# Substitutions in a nanobody against a Pseudomonas DUF1493 protein

The surface covered by this nanobody was a largely hydrophobic patch, built from helices and neighbouring loops and bordered by charged side chains. It belonged to a DUF1493 family protein from Pseudomonas. All structures and binding effects described here were predicted by computation, and none was measured in a laboratory.

Target sequence: MSLKTAINLDLGCDGADAEQLMQELEELFVIDFIDYDAYRYFQPEGYDVFLKRRAKGRGDKIPLTIGMLYQAIKAKRWDTQELESL

Starting nanobody sequence: QVKLQESGGGLVQPGESLTLSCAVSVRSLSRLTLGWYRQAPGKQREMVASISAGGTTNYLDSVKGRFTVSRDNTKNTVKLQMNSLKPEDTAIYYCNAHVTFYELNDDYWGQGTQVTVSS

Structure prediction before any mutation:
């Protein structure tokens, strides 16, 4: 896996798995997540089963890369603007 | 944040055994390498035993065959079984949790528990 691998778009990390990963990283590395907005990267939980489910993939979500996680750990905080410019 | 609490230290005679235990307050041990370090008076802290997330163990040469480290991921504990204790094993023993992400890493330490082996 490279620092450019997107956990949400390339690896399909979503829902409860994504939430658990971010909570573990916060705990293990003591990261300030006040600026973190999960909806930028992951779908809300649950789909409406009637044709409200869209055919578009995760391509309309912003990539959450390994490099963003690395930098957030190094900085001890999530800065959305800084991390998304990587 | 990761918190560690040691127990099981005490005063013993040479040749006797002790089991040290460490409770690790964390959601999961699955990303942690756990270990035991010791520091005798006037000496540097030294690694005694470690056990990786995958179960690989390492030991200080002077304790191999006498000490056994183990982890219980369901109880969030790490233990050190110390057999055939010698006076030179007298030290404060510290539980340690080590986490890495690429080249970044952190360590978490307990407060230590005293082990004294009478001469």
């Amino acid at each position: 896996m490279s620092l450019k691998t997107a956990i949400n778009l390339d690896l399909g990390c979503d829902g409860a798995d994504a939430e658990q990963l971010m909570q573990e990283l916060e705990e293990l590395f003591v990261i300030d997540f006040i600026d973190y907005d999960a909806y930028r990267y992951f779908q809300p939980e649950g789909y409406d089963v009637f044709l409200k489910r869209r055919a578009k993939g995760r391509g309309d979500k912003i990539p959450l890369t390994i490099g963003m996680l690395y930098q957030a750990i190094k900085a001890k905080r999530w800065d959305t603007q800084e991390l998304e410019s990587l | 944040q990761v918190k560690l609490q040691e127990s099981g230290g005490g005063l013993v005679q040479p040749g006797e055994s002790l089991t040290l235990s460490c409770a690790v307050s964390v959601r999961s041990l699955s990303r942690l390498t756990l270990g035991w370090y010791r520091q005798a008076p006037g000496k540097q802290r030294e690694m005694v035993a470690s056990i990786s997330a995958g179960g690989t163990t390492n030991y200080l040469d002077s304790v191999k065959g006498r000490f056994t480290v183990s982890r219980d991921n369901t109880k969030n504990t790490v233990k050190l079984q110390m057999n055939s204790l010698k006076p030179e094993d007298t030290a404060i023993y510290y539980c340690n949790a080590h986490v890495t992400f690429y080249e970044l890493n952190d360590d978490y330490w307990g407060q230590g528990t005293q082990v004294t082996v009478s001469s």

Residues are numbered sequentially along each chain, without an antibody numbering scheme. The target's L28, F29, I66, L69, Y70 and I73 formed the core of the patch, with E24, E27, K74 and K76 around it. The binder's CDR1 loop met the stretch from E24 to L28, while its CDR3 loop covered the core. Each variant carried one substitution and was compared with the working design, meaning the best design up to that point.

## V26N

The binder's V26, in CDR1, rested against the target's E27. With asparagine there, the predicted bond with the target was much weaker than in the working design. The variant found no reliable binding position. Asparagine is similar in size but polar, so valine's nonpolar contact may have mattered even beside an acidic residue.

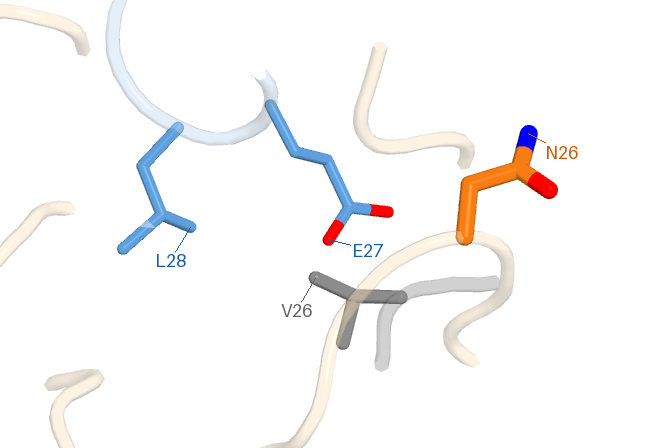
V26N laid onto the earlier pose near target E27 and L28, with the old side chain gray, the new one orange and target residues blue. The close-ups each come from a single predicted structure, whose polar contacts are dashed; the description keeps to bonds found in a majority of the models.

## Y108V

The binder's Y108, in CDR3, made a hydrogen bond to the backbone of the target's L28. The Y108V variant was predicted to be a far weaker binder than the working design. Its placement on the target was uncertain. Valine has neither tyrosine's reach nor its hydroxyl, and probably could not preserve that link.

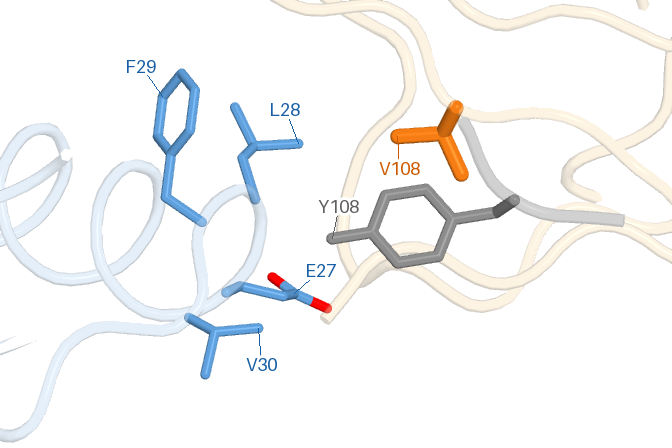
Y108V with target E27, L28, F29 and V30.

## N105R

The binder's N105 lay in CDR3 but had no lasting contact with the target. When it became arginine, predicted engagement was enhanced, and N105R entered the working design. Arginine made no lasting contact either, so the interface did not explain the gain. An effect on loop shape or overall charge was possible.

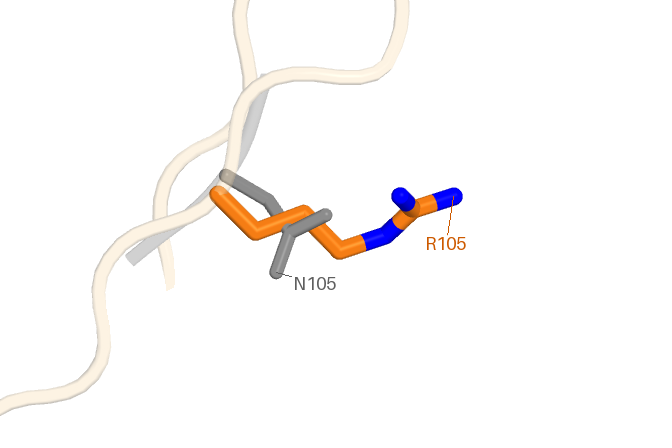
N105R, with no target residue close enough to be drawn.

## R27Q

In the working design, the binder's R27 lay against the target's Q23 and E27, and held E27 through both a backbone hydrogen bond and a salt bridge. The R27Q variant was computed to be a much worse binder. No dependable pose emerged. Glutamine can form hydrogen bonds but has no charge, which suggested that pairing with the target's glutamate helped locate CDR1.

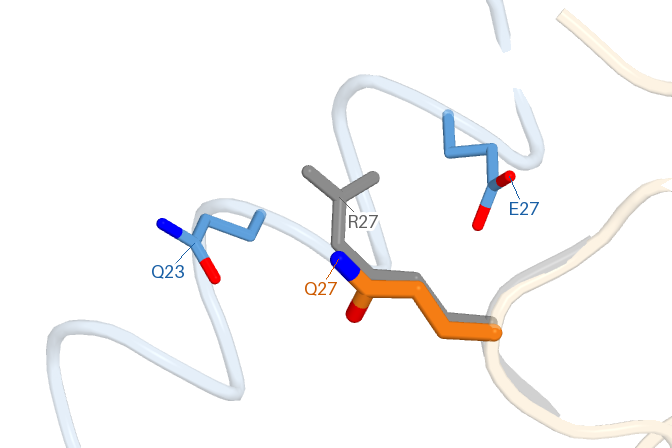
R27Q laid onto the earlier pose, beside target Q23 and E27.

## Y102Q

The binder's Y102, in CDR3, touched the target's L3, I66 and Y70 and formed a hydrogen bond to the backbone of M1. Glutamine was expected to leave the binder far less able to bind than the working design. The complex could not be modelled with confidence. A flexible amide was probably a poor replacement for a broad ring among these hydrophobic neighbours.

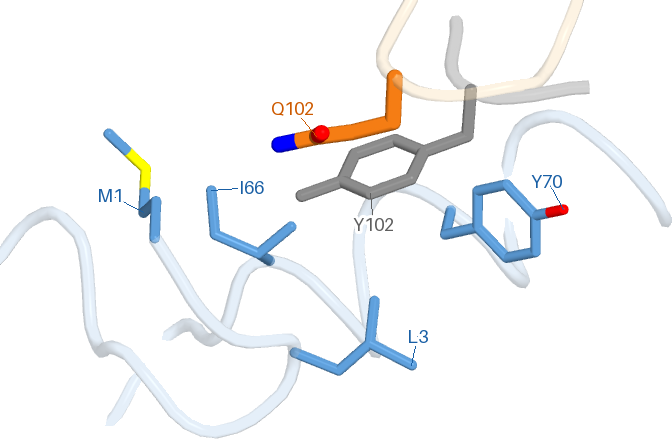
Y102Q with target M1, L3, I66 and Y70.

## H98Y

The binder's H98, near the start of CDR3, did not consistently touch the target. With tyrosine in its place, the variant outperformed the working design in predicted binding, and H98Y was carried forward alongside N105R. Tyrosine also stayed out of steady contact. It may have supported the loop from within the binder, although the contacts offered no explanation.

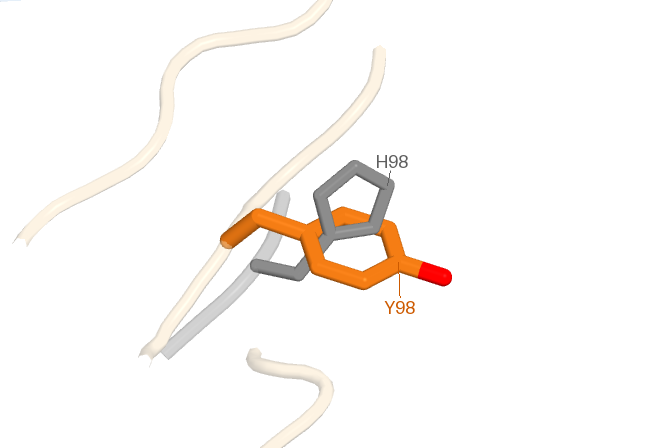
H98Y, with no target residue near enough to be shown.

## F101Y

The binder's F101, in CDR3, nestled among the target's F29, I66, L69, Y70 and I73. In the F101Y variant, the modelled bond with the target was far weaker than in the working design. No convincing arrangement of the two proteins remained. Tyrosine adds only a hydroxyl, but in a hydrophobic pocket that group needs both room and a hydrogen-bonding partner, and it may have found neither.

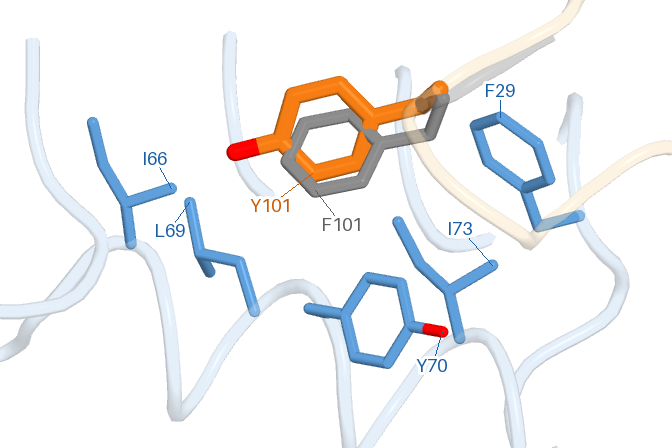
F101Y laid onto the earlier pose among target F29, I66, L69, Y70 and I73.

## Y108W

By this stage the binder's Y108 touched the target's V30 as well as bonding to the L28 backbone. The Y108W variant was a weaker predicted binder than the working design. Tryptophan leaned on L28 but lost the hydrogen bond and the V30 contact, and the binder's Q1 also left V30. Together with the larger loss from valine, this suggested that a ring offered partial support, while tyrosine's hydroxyl completed the fit.

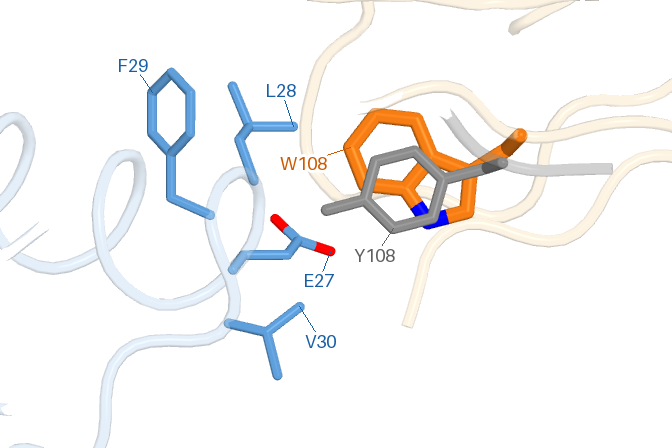
Y108W beside target E27, L28, F29 and V30.

## L104F

The binder's L104, in CDR3, sat against the target's Y70, I73 and K74. When the binder took on phenylalanine, its predicted engagement was severely impaired relative to the working design. The ring reached the same target residues, but the binder's Q1 and Y108 lost contact with the target's V30, and its D106 with the target's F29. Accommodating the ring may have disturbed packing elsewhere.

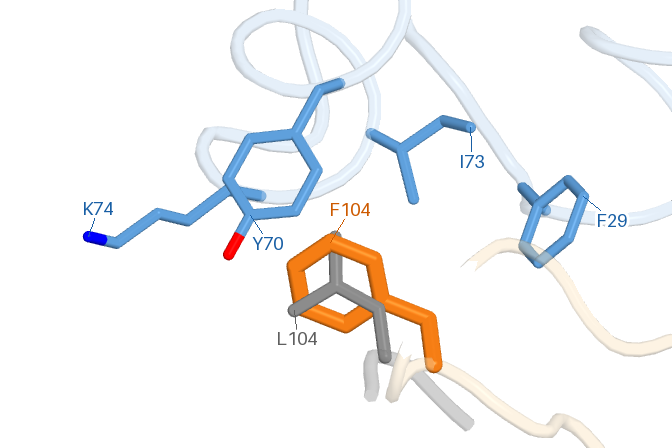
L104F with target F29, Y70, I73 and K74.

## E103Q

The binder's E103, in CDR3, lay against the target's Y70 and made a hydrogen bond to it. The E103Q variant was modelled as a far worse binder than the working design. Glutamine only grazed Y70, and the binder shifted on the target. Since the two side chains are nearly the same shape, the likely difference was the charged carboxylate, a stronger hydrogen-bond acceptor than an amide.

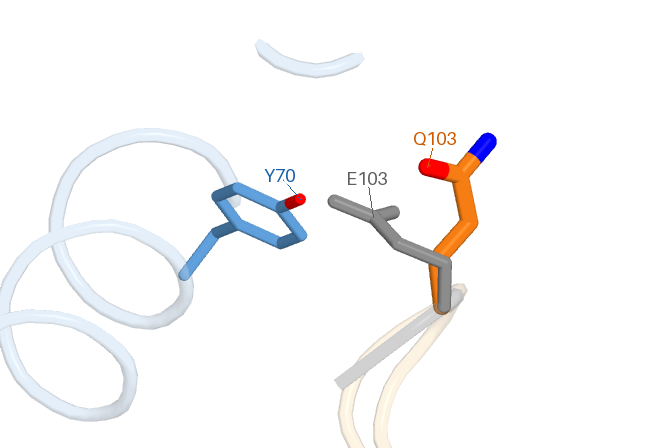
E103Q beside target Y70.

## L104V

This substitution shortened the binder's L104, which touched the target's Y70, I73 and K74. Valine was predicted to leave the binder much less able to bind than the working design. The variant had no well-defined position on the target. Valine is hydrophobic too, but it branches closer to the backbone and may have fallen short of the surface.

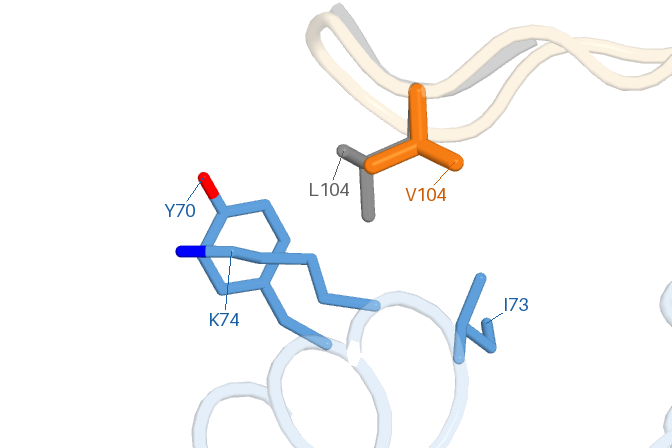
L104V with target Y70, I73 and K74.

## V26Y

Here a large aromatic residue replaced the binder's V26, which contacted the target's E27. The working design was predicted to remain by far the better binder. The variant's pose was unreliable. Tyrosine offers ample nonpolar surface, but its bulk may have crowded the target or altered the shape of CDR1.

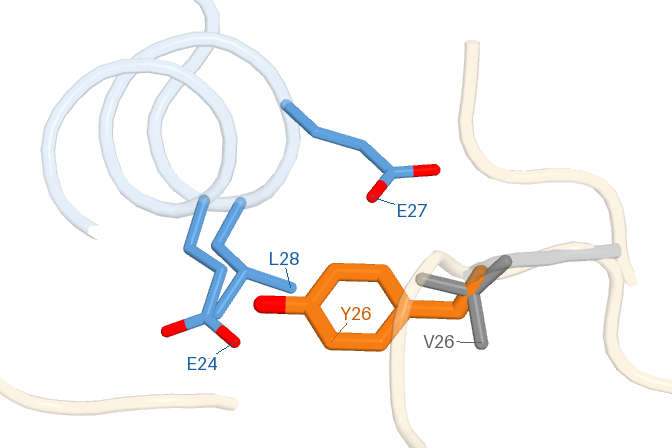
V26Y laid onto the earlier pose near target E24, E27 and L28.

## V26H

Histidine was next placed at the binder's position 26, where valine met the target's E27. The computed bond with the target was much weaker than in the working design. Again, no trustworthy pose resulted. Asparagine, tyrosine and histidine all add polarity and lack valine's branching next to the backbone, so the position seemed to suit a compact, nonpolar residue.

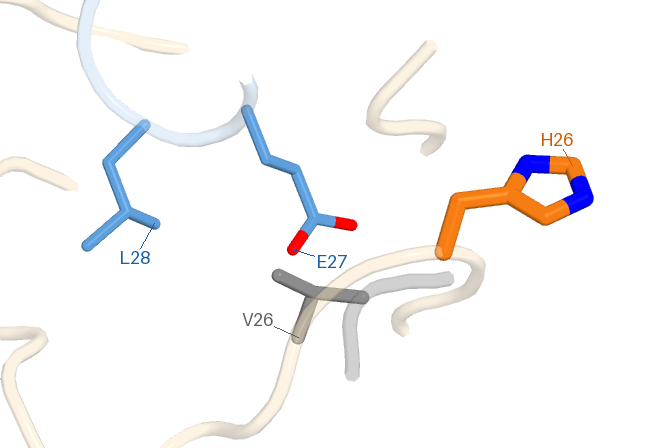
V26H laid onto the earlier pose near target E27 and L28.

## V99F

The binder's V99, in CDR3, pressed against the target's L28 and F29. The V99F variant was expected to be a weaker binder than the working design. Phenylalanine kept both contacts, while the binder's Y108 gained packing against the target's L28 and the binder's R31 lost it. The larger side chain apparently rearranged its neighbours without improving the fit.

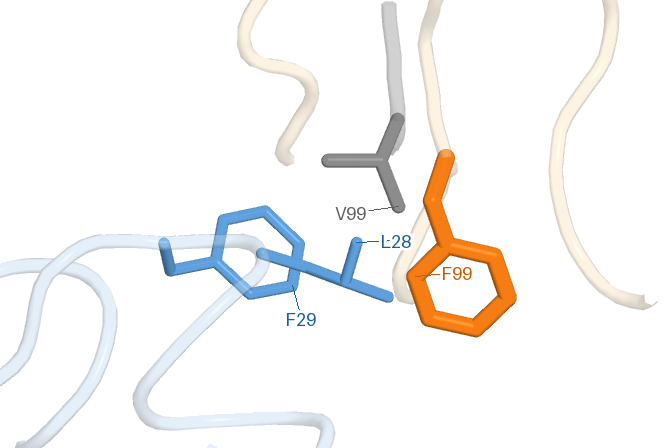
V99F against target L28 and F29.

## L104Y

Tyrosine replaced the binder's L104, the leucine beside the target's Y70, I73 and K74. Predicted engagement fell far below that of the working design. The binder could not be placed with any certainty. With valine and both aromatic residues faring badly, leucine's particular length and shape seemed to matter more than hydrophobicity alone.

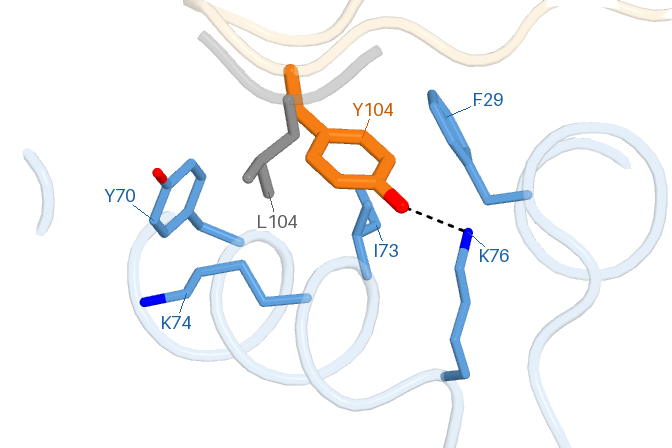
L104Y with target F29, Y70, I73, K74 and K76.

## E103I

This variant put isoleucine in place of the binder's E103, the hydrogen-bonding partner of the target's Y70. It was a much worse predicted binder than the working design. No stable picture of the complex emerged. Isoleucine could in principle lie against a tyrosine ring, but it cannot accept a hydrogen bond, which probably accounted for the loss.

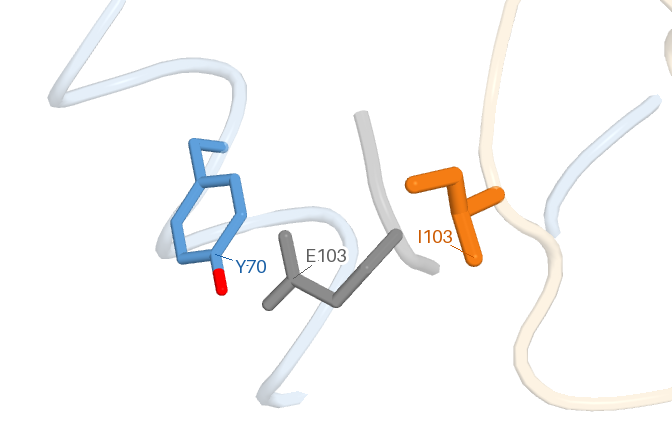
E103I laid onto the earlier pose beside target Y70.

## E103L

Leucine was also tried in place of the binder's E103, which both touched and bonded to the target's Y70. The substitution was expected to leave the binder far less able to bind than the working design. Its binding position was again unresolved. Glutamine, isoleucine and leucine differ in shape and polarity, so their shared lack of a carboxylate was the simplest explanation.

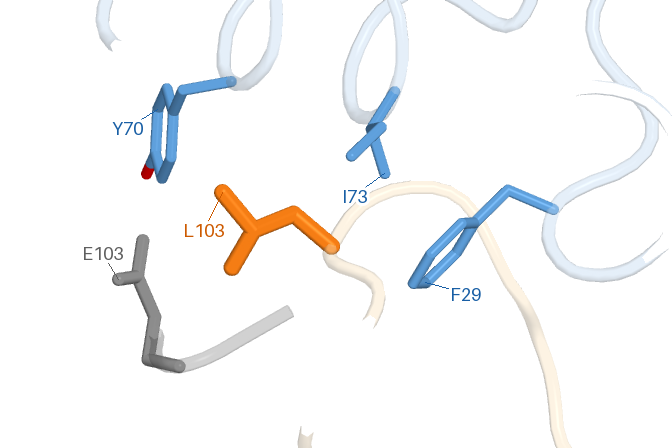
E103L laid onto the earlier pose near target F29, Y70 and I73.

## D106Q

The binder's D106, in CDR3, touched the target's F29 and formed a salt bridge with its K76. With glutamine there, the variant far outperformed the working design in predicted binding, and D106Q was kept.

Glutamine retained the F29 contact and met K76 through a hydrogen bond. The binder's Y108 gained a hydrogen bond to the backbone of the target's E27, while the binder's Q1 lost contact with the target's V30. A longer, neutral side chain may have been easier to bury beside F29 while still reaching the lysine.

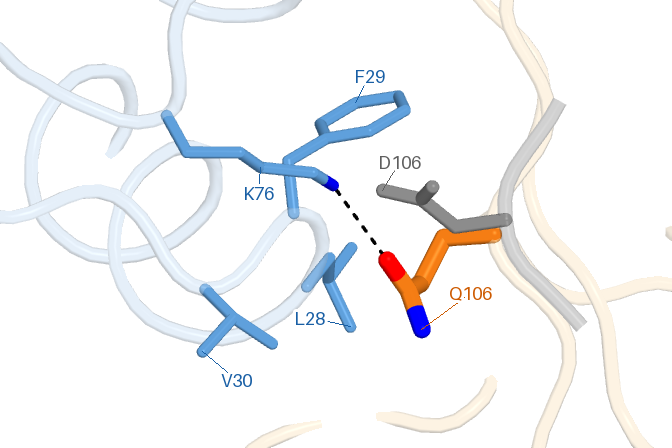
D106Q with target L28, F29, V30 and K76.

## The resulting design

The best design overall combined H98Y, N105R and D106Q. It was predicted to bind far better than the starting nanobody, and its interface was modelled with confidence.

Final sequence: QVKLQESGGGLVQPGESLTLSCAVSVRSLSRLTLGWYRQAPGKQREMVASISAGGTTNYLDSVKGRFTVSRDNTKNTVKLQMNSLKPEDTAIYYCNAYVTFYELRQDYWGQGTQVTVSS

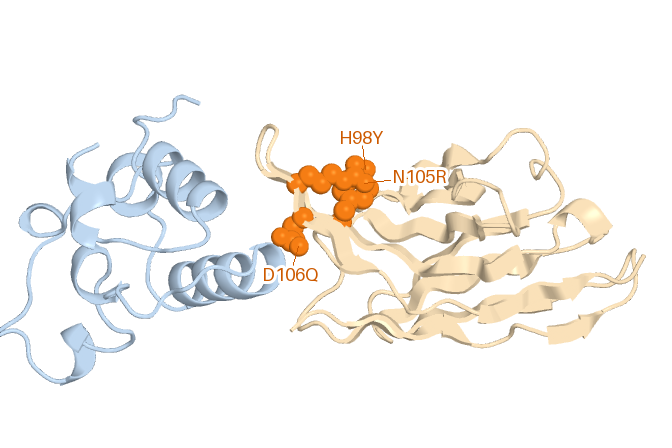
The whole final complex, with the target pale blue, the binder pale orange and the side chains that differ from the start as orange spheres.

## What this target wants from a binder

The predictions favor a closely fitted CDR3 over the target's hydrophobic patch. On the binder, that means phenylalanine at 101 in the central pocket, tyrosine at 102 against the target's L3, I66 and Y70, leucine at 104 and a small valine at 99.

Around that core, they favor specific polar partners: binder E103 for the target's Y70, binder Q106 for its K76, and binder Y108 for the backbone of its E27 and L28. In CDR1, they favor compact V26 and positively charged R27 against the target's E27. The binder's R31, paired with the target's E24, and its L32, against the target's L28, also belonged to the interface but were never varied. Binder Y98 and R105 are favored despite making no steady contact.

The predictions argue against adding a hydroxyl at binder position 101, enlarging 99, resizing 104, replacing either tyrosine at 102 or 108, putting polar or bulky residues at 26, or removing the charge at 27 or 103. Charge has to be judged site by site, since at 106 a neutral hydrogen-bonding residue was favored over a salt bridge.